A nanobody against a Bacteroidales nicotinamide-nucleotide amidase

A loop tyrosine, followed by an aspartate and a short hydrophobic strand, was the landmark of this site on a Bacteroidales nicotinamide-nucleotide amidase. All structures here were modeled, and the effects on binding are estimates that no experiment has tested.

Target sequence: MDIEIKAISKEINLLLWKNDETLSTAESCTGGMISSAITTFPGSSHFFKGGVISYTNEIKINVLGVRQETINKYTEVSEQTAREMVEGVRRLMDTTYGVAVTGFAGPGGGTAENPVGTIWIAVGDQYDVIVRKLEDNDGREKNMARAAAVALTMLKELLISRQKED

Starting nanobody: QVQLQESGGGLVEAGGSLRLSCLGSGLTSSIKSTGWFRQAPGKEREFVASILSNSGFTNYADSVKGRFTISRDNAKNTVYLQMSSLKPEDTAVYYCAGRRGREFDVWGQGTQVTVSS

Structure prediction before any mutation:
């Protein structure tokens, strides 16, 4: 596991544990890398409730509640789908926060509008959602690792924003 | 301290539009997110929309997606809620709220919106 991912995961663990808040994940192209990073350190069961690896549109729809209309209009690789994935997993697992990732890690897949390397990431709670689009293509393994690191960084940013300033 | 004050509520016919304003004063730089909430008689307060101070990302309740737009004007310290295609079920007291830490802990007094059929 990347040293950067371990460091970010440790910080997230401390923030969630301190505040008695919970987390769930909805992964597709990352295949469970985000969940694996979160559970690296002991004690993650206090805040991490679980995740869904929604590798197909069927699972995004039937388990996470992503709307068929959203996929028809925007495809599964879109901001709108990522937002619905994070909303869906938070509702399914009853968690404070959710992290969602959907995209084409490669080497296959992709379209003219969403080429290989296109990955949408959403992180949010019941009120606020942060989204990012990744567009770089450095091969499947690097694309997956980058998406996991960015997703964890986005989660850390949201958690820090919820710390009260003096 | 930071204070929020709503304005722009009123009576409007179904299908009509209103724009609510939320004016911030005091230490508004402490607000990380501004949200609109609403409460109809006999119901619990519910989330309507939010906008993040830094990034400007927005989020909407399903019941208002496509009809309401939240926006902000940083020069005026004001967050807006543009409401369109209003329905009688949108009738409520609308509250502006600010999140400085974990929760929305700064609240305006509310402005009444009434949508007649």
């Amino acid at each position: 596991m990347d040293i950067e991912i371990k460091a970010i995961s440790k910080e997230i663990n401390l923030l969630l544990w301190k505040n008695d808040e919970t987390l769930s994940t909805a992964e597709s192209c990352t295949g469970g890398m985000i969940s694996s990073a979160i559970t690296t350190f002991p004690g993650s069961s206090h805040f991490f409730k679980g995740g869904v690896i929604s590798y197909t549109n069927e699972i995004k729809i039937n388990v996470l509640g992503v709307r068929q209309e959203t996929i028809n209009k925007y495809t599964e690789v879109s901001e709108q789908t990522a937002r619905e994935m994070v909303e869906g997993v938070r509702r399914l697992m009853d968690t404070t926060y959710g992290v969602a990732v959907t995209g084409f890690a490669g080497p296959g897949g992709g379209t003219a509008e969403n080429p290989v390397g296109t990955i949408w990431i959403a992180v949010g709670d019941q009120y606020d959602v942060i989204v990012r689009k990744l567009e770089d293509n450095d091969g499947r393994e690097k694309n997956m690792a980058r998406a996991a690191a960015v997703a964890l960084t986005m989660l850390k940013e949201l958690l820090i924003s919820r710390q009260k300033e003096d | 301290q930071v204070q929020l004050q709503e304005s722009g509520g009123g009576l409007v016919e179904a299908g009509g539009s209103l724009r609510l304003s939320c004016l911030g004063s005091g230490l508004t730089s402490s607000i990380k997110s501004t949200g609109w909430f609403r409460q109809a008689p006999g119901k619990e307060r519910e989330f309507v929309a939010s906008i993040l101070s830094n990034s400007g990302f927005t989020n909407y309740a399903d019941s208002v997606k496509g009809r309401f737009t939240i926006s902000r004007d940083n020069a005026k310290n004001t967050v807006y809620l543009q409401m369109s295609s209003l329905k009688p079920e949108d009738t409520a007291v609308y509250y502006c709220a600010g999140r400085r830490g974990r929760e929305f802990d700064v609240w305006g007094q509310g402005t009444q919106v009434t949508v007649s059929s």

Numbering runs sequentially along each chain, not by an antibody scheme. The tyrosine, target Y127, lay against nanobody F37, F47 and F104, while target D128 engaged nanobody S33, S50 and R99. CDR2 followed the target strand to V131, and CDR3 reached the target's charged C-terminal region. Each mutant of the nanobody was compared with the parent sequence, meaning the best design up to that point.

The first mutant combined F57I in CDR2 with F104Y in CDR3. F57 had rested on target I130 and V131, and F104 on target Y127. The pair was predicted to be severely damaging, and no reliable complex emerged. Losing a flat ring against the strand or crowding a hydroxyl beside the tyrosine could each explain this.

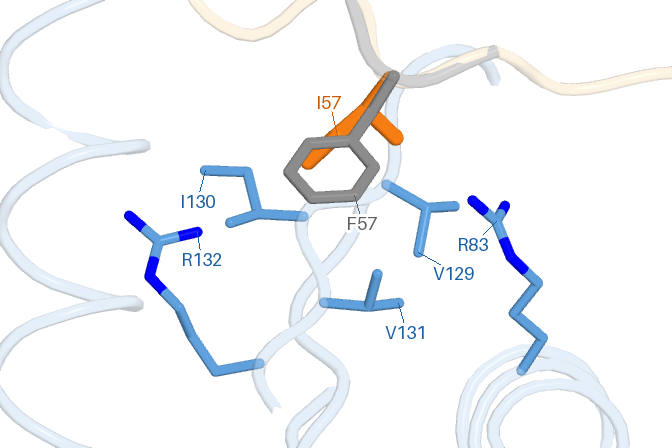
F57I overlaid on the parent pose near target I130 and V131, with the old side chain gray, the new one orange and target residues blue. In every panel, a dashed line is a polar contact in that particular model; a bond that most other predictions lack is treated as absent in the text.

Next came T34F, R102K and D105E. T34, in CDR1, had no persistent target contact. In CDR3, R102 formed a salt bridge with target E21 and hydrogen bonds with N19 and R162, and D105 paired with target K164. The set was computed to be favorable and became the parent sequence. K102 lost the salt bridge but lay against all three partners and hydrogen-bonded to the N19 backbone. E105 only grazed K164, and F34 made no lasting contact. Less repulsion from target R162 may have contributed, though no mutation was tested alone.

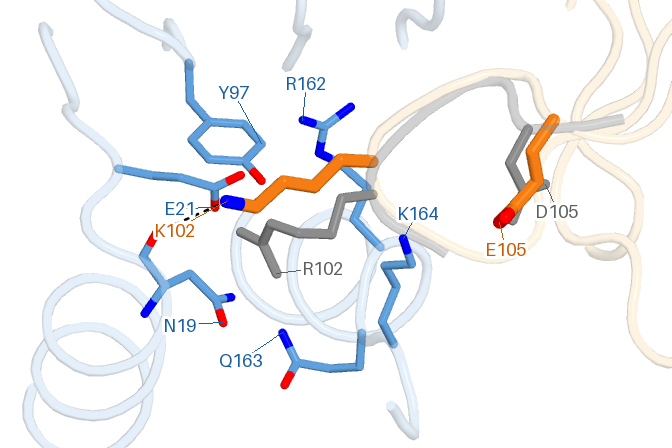
R102K and D105E with target N19, E21, R162 and K164.

F57Y and E103R altered the ring on target I130 and V131 and a CDR3 glutamate that brushed target Q126 and Y127. Together they were expected to hurt badly. The model gave no trustworthy binding mode, perhaps because the charge reversal added another cation to a loop facing target R162 and K164.

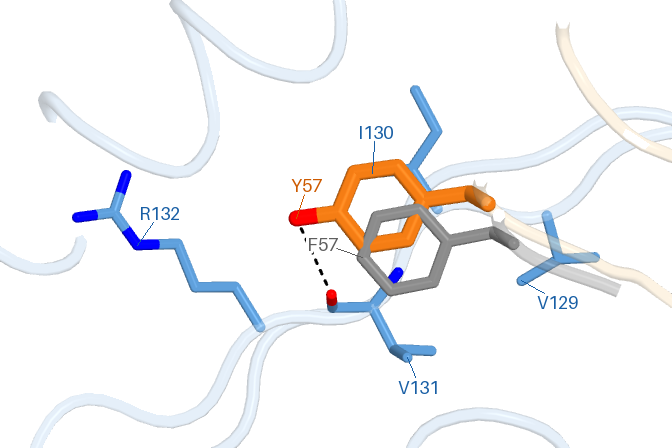
F57Y beside target V129, I130, V131 and R132.

Another mutant carried T58V, K102F and E103D. The T58 backbone had hydrogen-bonded to target R83, K102 sat among target N19, E21 and R162, and E103 was peripheral. The combination was computed to be strongly unfavorable, without a dependable pose. Phenylalanine may suit that polar patch poorly, but the other mutations could share the blame.

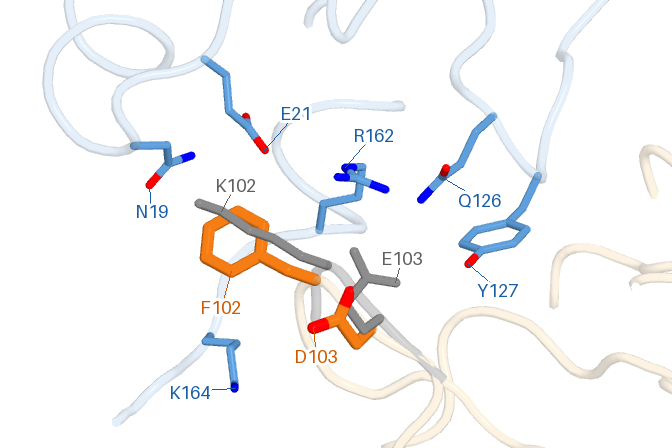
K102F and E103D overlaid on the parent pose near target N19, E21, Y127 and R162.

S33G removed a CDR1 hydroxyl bonded to target D128, and K102T shortened the lysine lying along target N19 and E21. The prediction was for serious damage, with the nanobody no longer convincingly placed. Glycine cannot supply that side-chain hydrogen bond, and threonine probably lacks the lysine's reach.

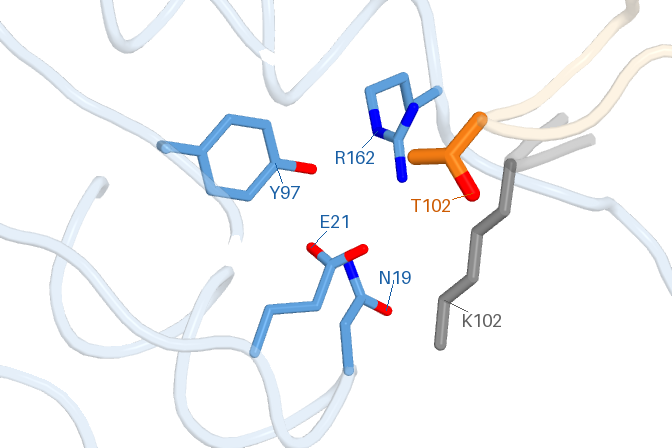
K102T overlaid on the parent pose near target N19, E21 and R162.

K32E, G101E and E103T followed. K32, in CDR1, now leaned on target S161, G101 skimmed the target from S161 to K164, and E103 lay lightly against target Q126 and Y127. These mutations were expected to hurt greatly, and the complex became uncertain. A glutamate at 32 could repel nearby target E165, and position 101 may have little room for a side chain.

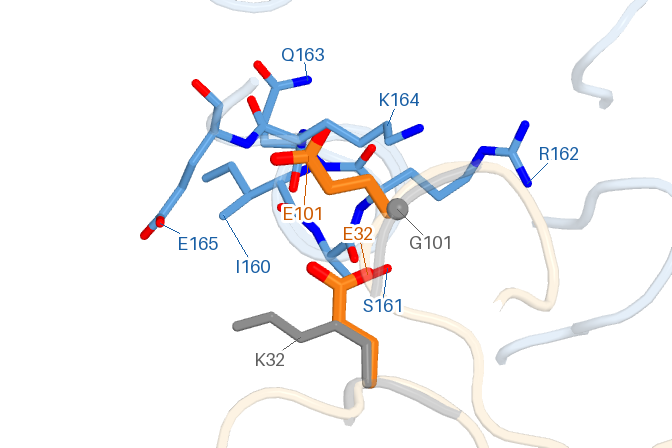
K32E and G101E overlaid on the parent pose along target I160 to E165.

F57L replaced the ring on target I130 and V131, while E105D restored the original aspartate at a position just touching target K164. This mutant was predicted to be highly damaging and yielded no credible pose. Since D105 had been compatible with the starting complex, leucine was the likelier culprit, suggesting that an aliphatic side chain covers the strand less well than a ring.

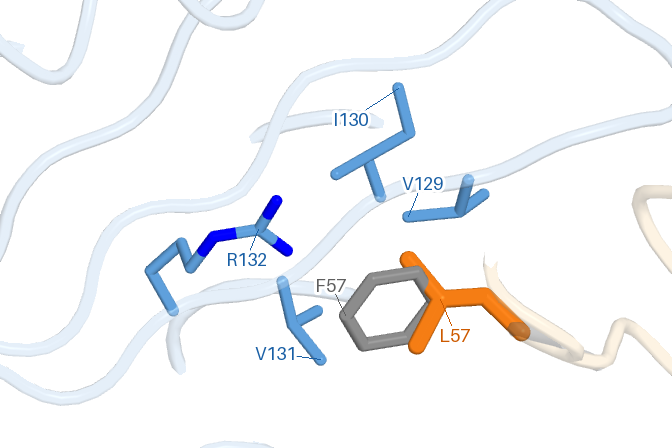
F57L overlaid on the parent pose near target I130 and V131.

S50V and N59E changed two CDR2 residues that hydrogen-bonded to the backbone of target Y127. S50 also bonded to target D128, and N59 lay against target Y127 and V129. The result was computed to be very unfavorable, with no settled docking position. Neither valine nor a charged glutamate has a side-chain hydrogen bond donor, so both probably left target groups unsatisfied.

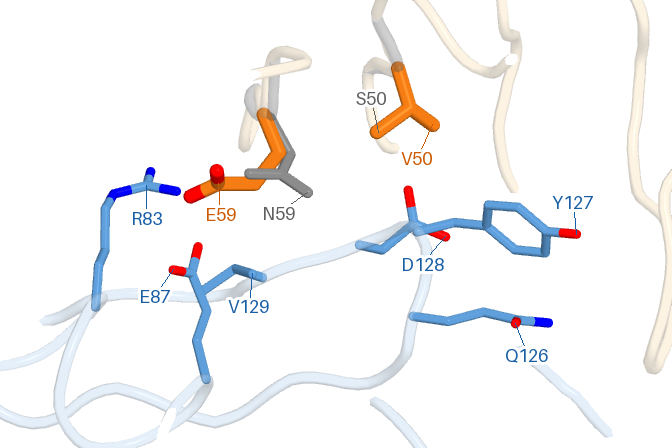
N59E and S50V overlaid on the parent pose near target Y127, D128 and V129.

With S33F and L52K, the mutations fell on a hydrogen bond partner of target D128 and on a CDR2 leucine covering target D128 and I130. Heavy damage was predicted, and no clear interface formed. Lysine might seem a natural partner for the aspartate, but it would also bring charge against I130, while phenylalanine would put bulk in place of a small hydroxyl.

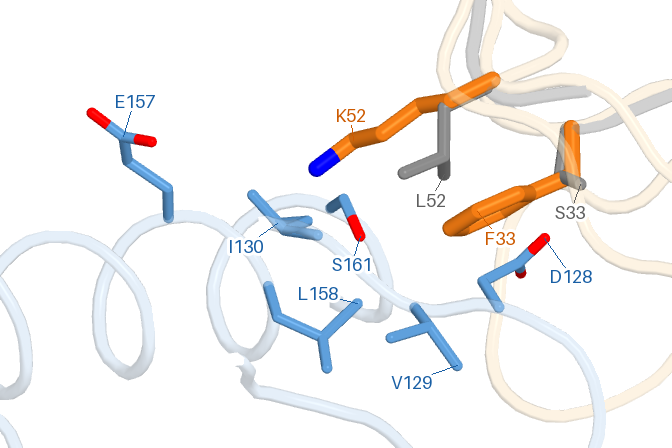
L52K and S33F overlaid on the parent pose near target D128, I130 and S161.

S50K was then paired with F104L, changing the serine bonded to target Y127 and D128 and a ring beside that tyrosine. They were expected to hurt substantially. No pose could be assigned with confidence, plausibly because lysine was too long for the serine's place or leucine gave up aromatic packing.

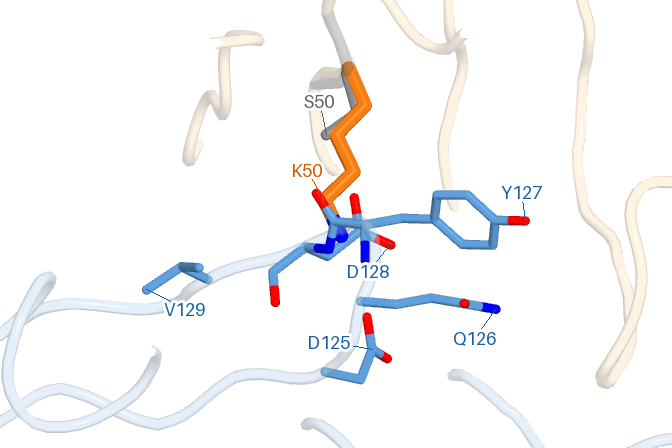
S50K overlaid on the parent pose near target Y127 and D128.

S33G, S50V and L52N all involved residues in contact with target D128, the last also touching target I130. The trio was computed to be deeply unfavorable and left the binding mode unresolved. Both hydroxyls serving the aspartate were gone, and asparagine presumably offered I130 a poorer surface.

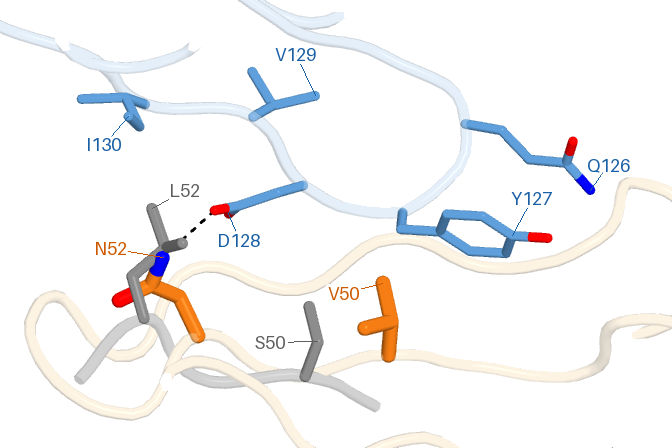
S50V and L52N beside target Y127, D128 and I130.

K32E returned alongside R100I and G101R. K32 rested on target S161, and the two CDR3 residues made only glancing contact around target S161 and Q163. This combination was predicted to be severely damaging, again without a reliable complex. Arginine at 101 would approach target R162 and K164, although the charge reversal at 32 was an equally reasonable suspect.

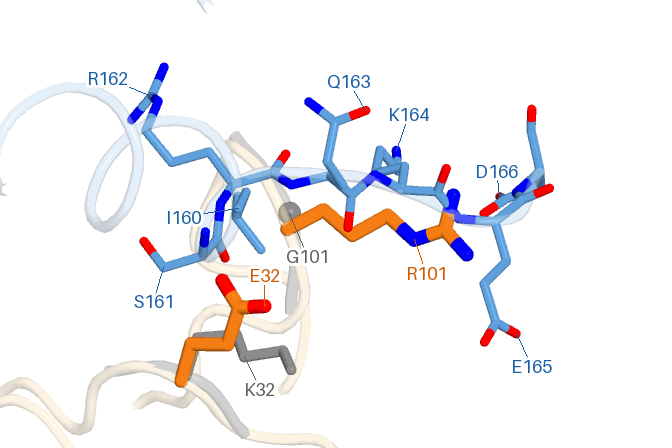
G101R and K32E overlaid on the parent pose near target S161, R162, K164 and E165.

L52I and F57Y modified the leucine on target D128 and I130 and the phenylalanine on target I130 and V131. The pair was predicted to be advantageous and was carried forward as the parent sequence. Y57 kept the ring's packing and added a hydrogen bond to the V131 backbone, while I52 retained contact with D128. Elsewhere, nanobody R99 gained a salt bridge to target D125 and packed against Y127 and R162, as both it and nanobody K32 lost contacts with target S161. The new hydrogen bond was a plausible source of the gain, and the earlier F57Y result now pointed toward E103R, although L52I may also have mattered.

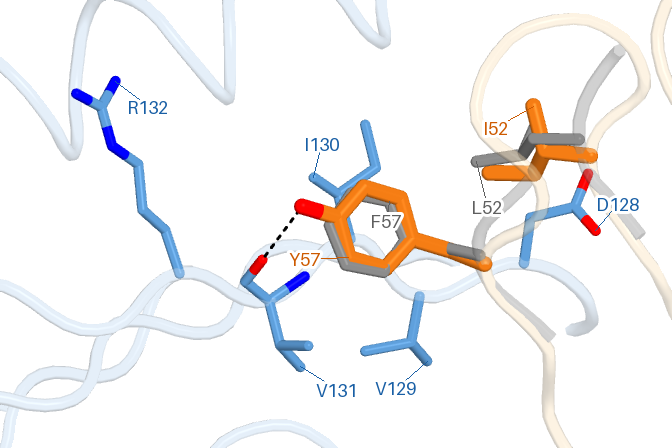
F57Y and L52I along target D128 to R132.

T28V changed a CDR1 residue with no regular target contact, and R100P replaced an arginine that scarcely reached target S161. These mutations were expected to help, and they joined the parent sequence. P100 packed against target K164, while V28 still had no stable contact. Nanobody K65 lost a salt bridge to target E87, and R99 its packing on target Y127. Proline may have stiffened CDR3 and removed charge near a basic patch, though a contribution from T28V could not be excluded.

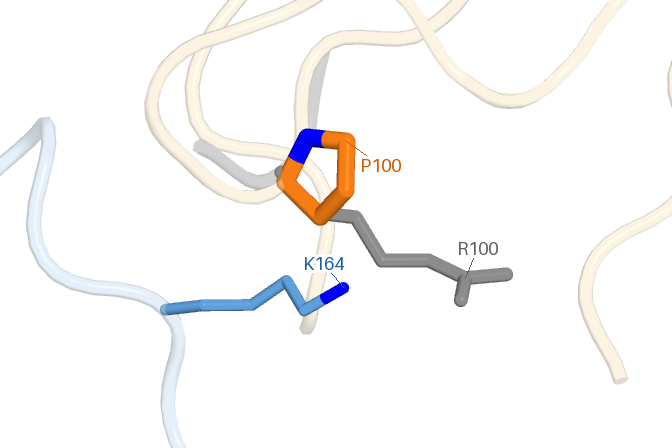
R100P beside target K164.

I51Y enlarged a CDR2 residue at the fringe of target D128, and F104D replaced a ring lying on target Y127. The outcome was computed to be sharply unfavorable, with no convincing pose. A carboxylate would be a poor substitute in that aromatic cluster, and the larger residue at 51 might also have disturbed CDR2.

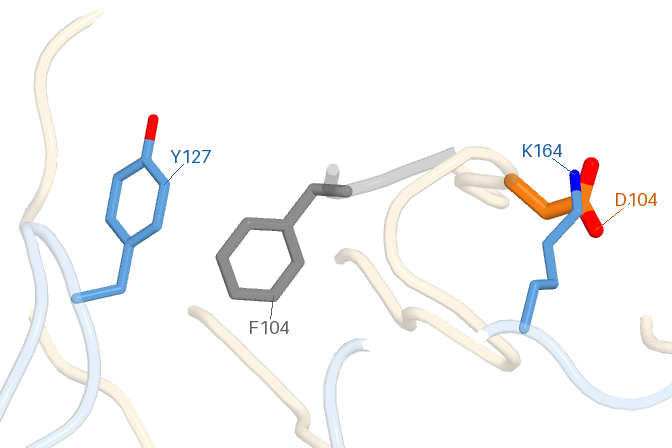
F104D overlaid on the parent pose near target Y127 and K164.

K32R and N59D changed a lysine now salt-bridged to target E165 and the asparagine bonded to the backbone of target Y127. Conservative as they looked, they were expected to hurt severely, and the complex lost definition. Arginine keeps the positive charge, so suspicion fell more on aspartate, which, like the earlier glutamate, lacks the amide donor.

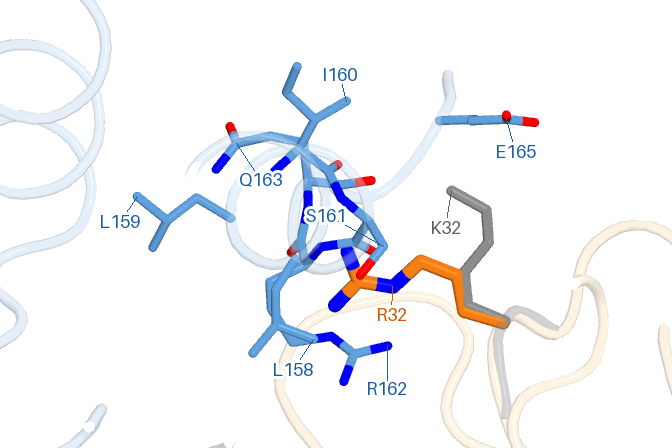
K32R overlaid on the parent pose near target S161 and E165.

The best design overall carried T28V, T34F, L52I, F57Y, R100P, R102K and D105E. It was computed to be far more favorable than the start, with a confidently modeled interface in which nanobody I52 touched target I130 and E105 formed a salt bridge with target K164.

Final nanobody: QVQLQESGGGLVEAGGSLRLSCLGSGLVSSIKSFGWFRQAPGKEREFVASIISNSGYTNYADSVKGRFTISRDNAKNTVYLQMSSLKPEDTAVYYCAGRPGKEFEVWGQGTQVTVSS

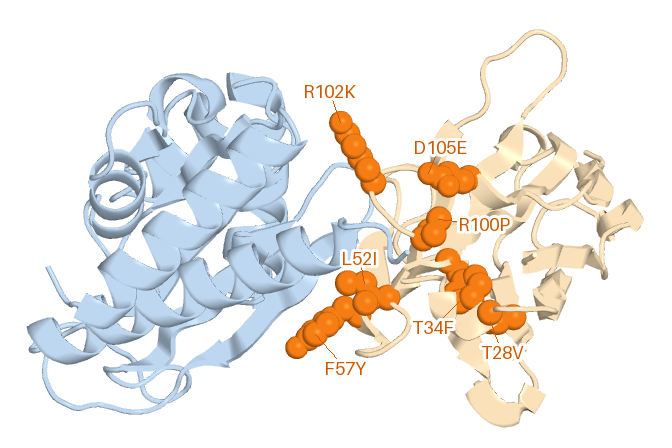
The final complex, with the target pale blue, the nanobody pale orange and side chains that differ from the start as orange spheres.

Because mutations always came in groups, the individual preferences remain inferences. The predictions favored nanobody phenylalanines at 37, 47 and 104 around target Y127, with N59 and S50 bonding to its backbone. Target D128 was best served by small hydroxyls at 33 and 50 and by R99. The target's I130 and V131 called for a branched hydrophobe at 52 and an aromatic at 57, preferably tyrosine. Around the target's C-terminal region, the models favored K32, P100, G101, K102 and an acid at 105. They argued against aliphatic residues at 57, acids at 59, added bulk at 33, 50 or 101, and losing the ring at 104 or the glutamate at 103.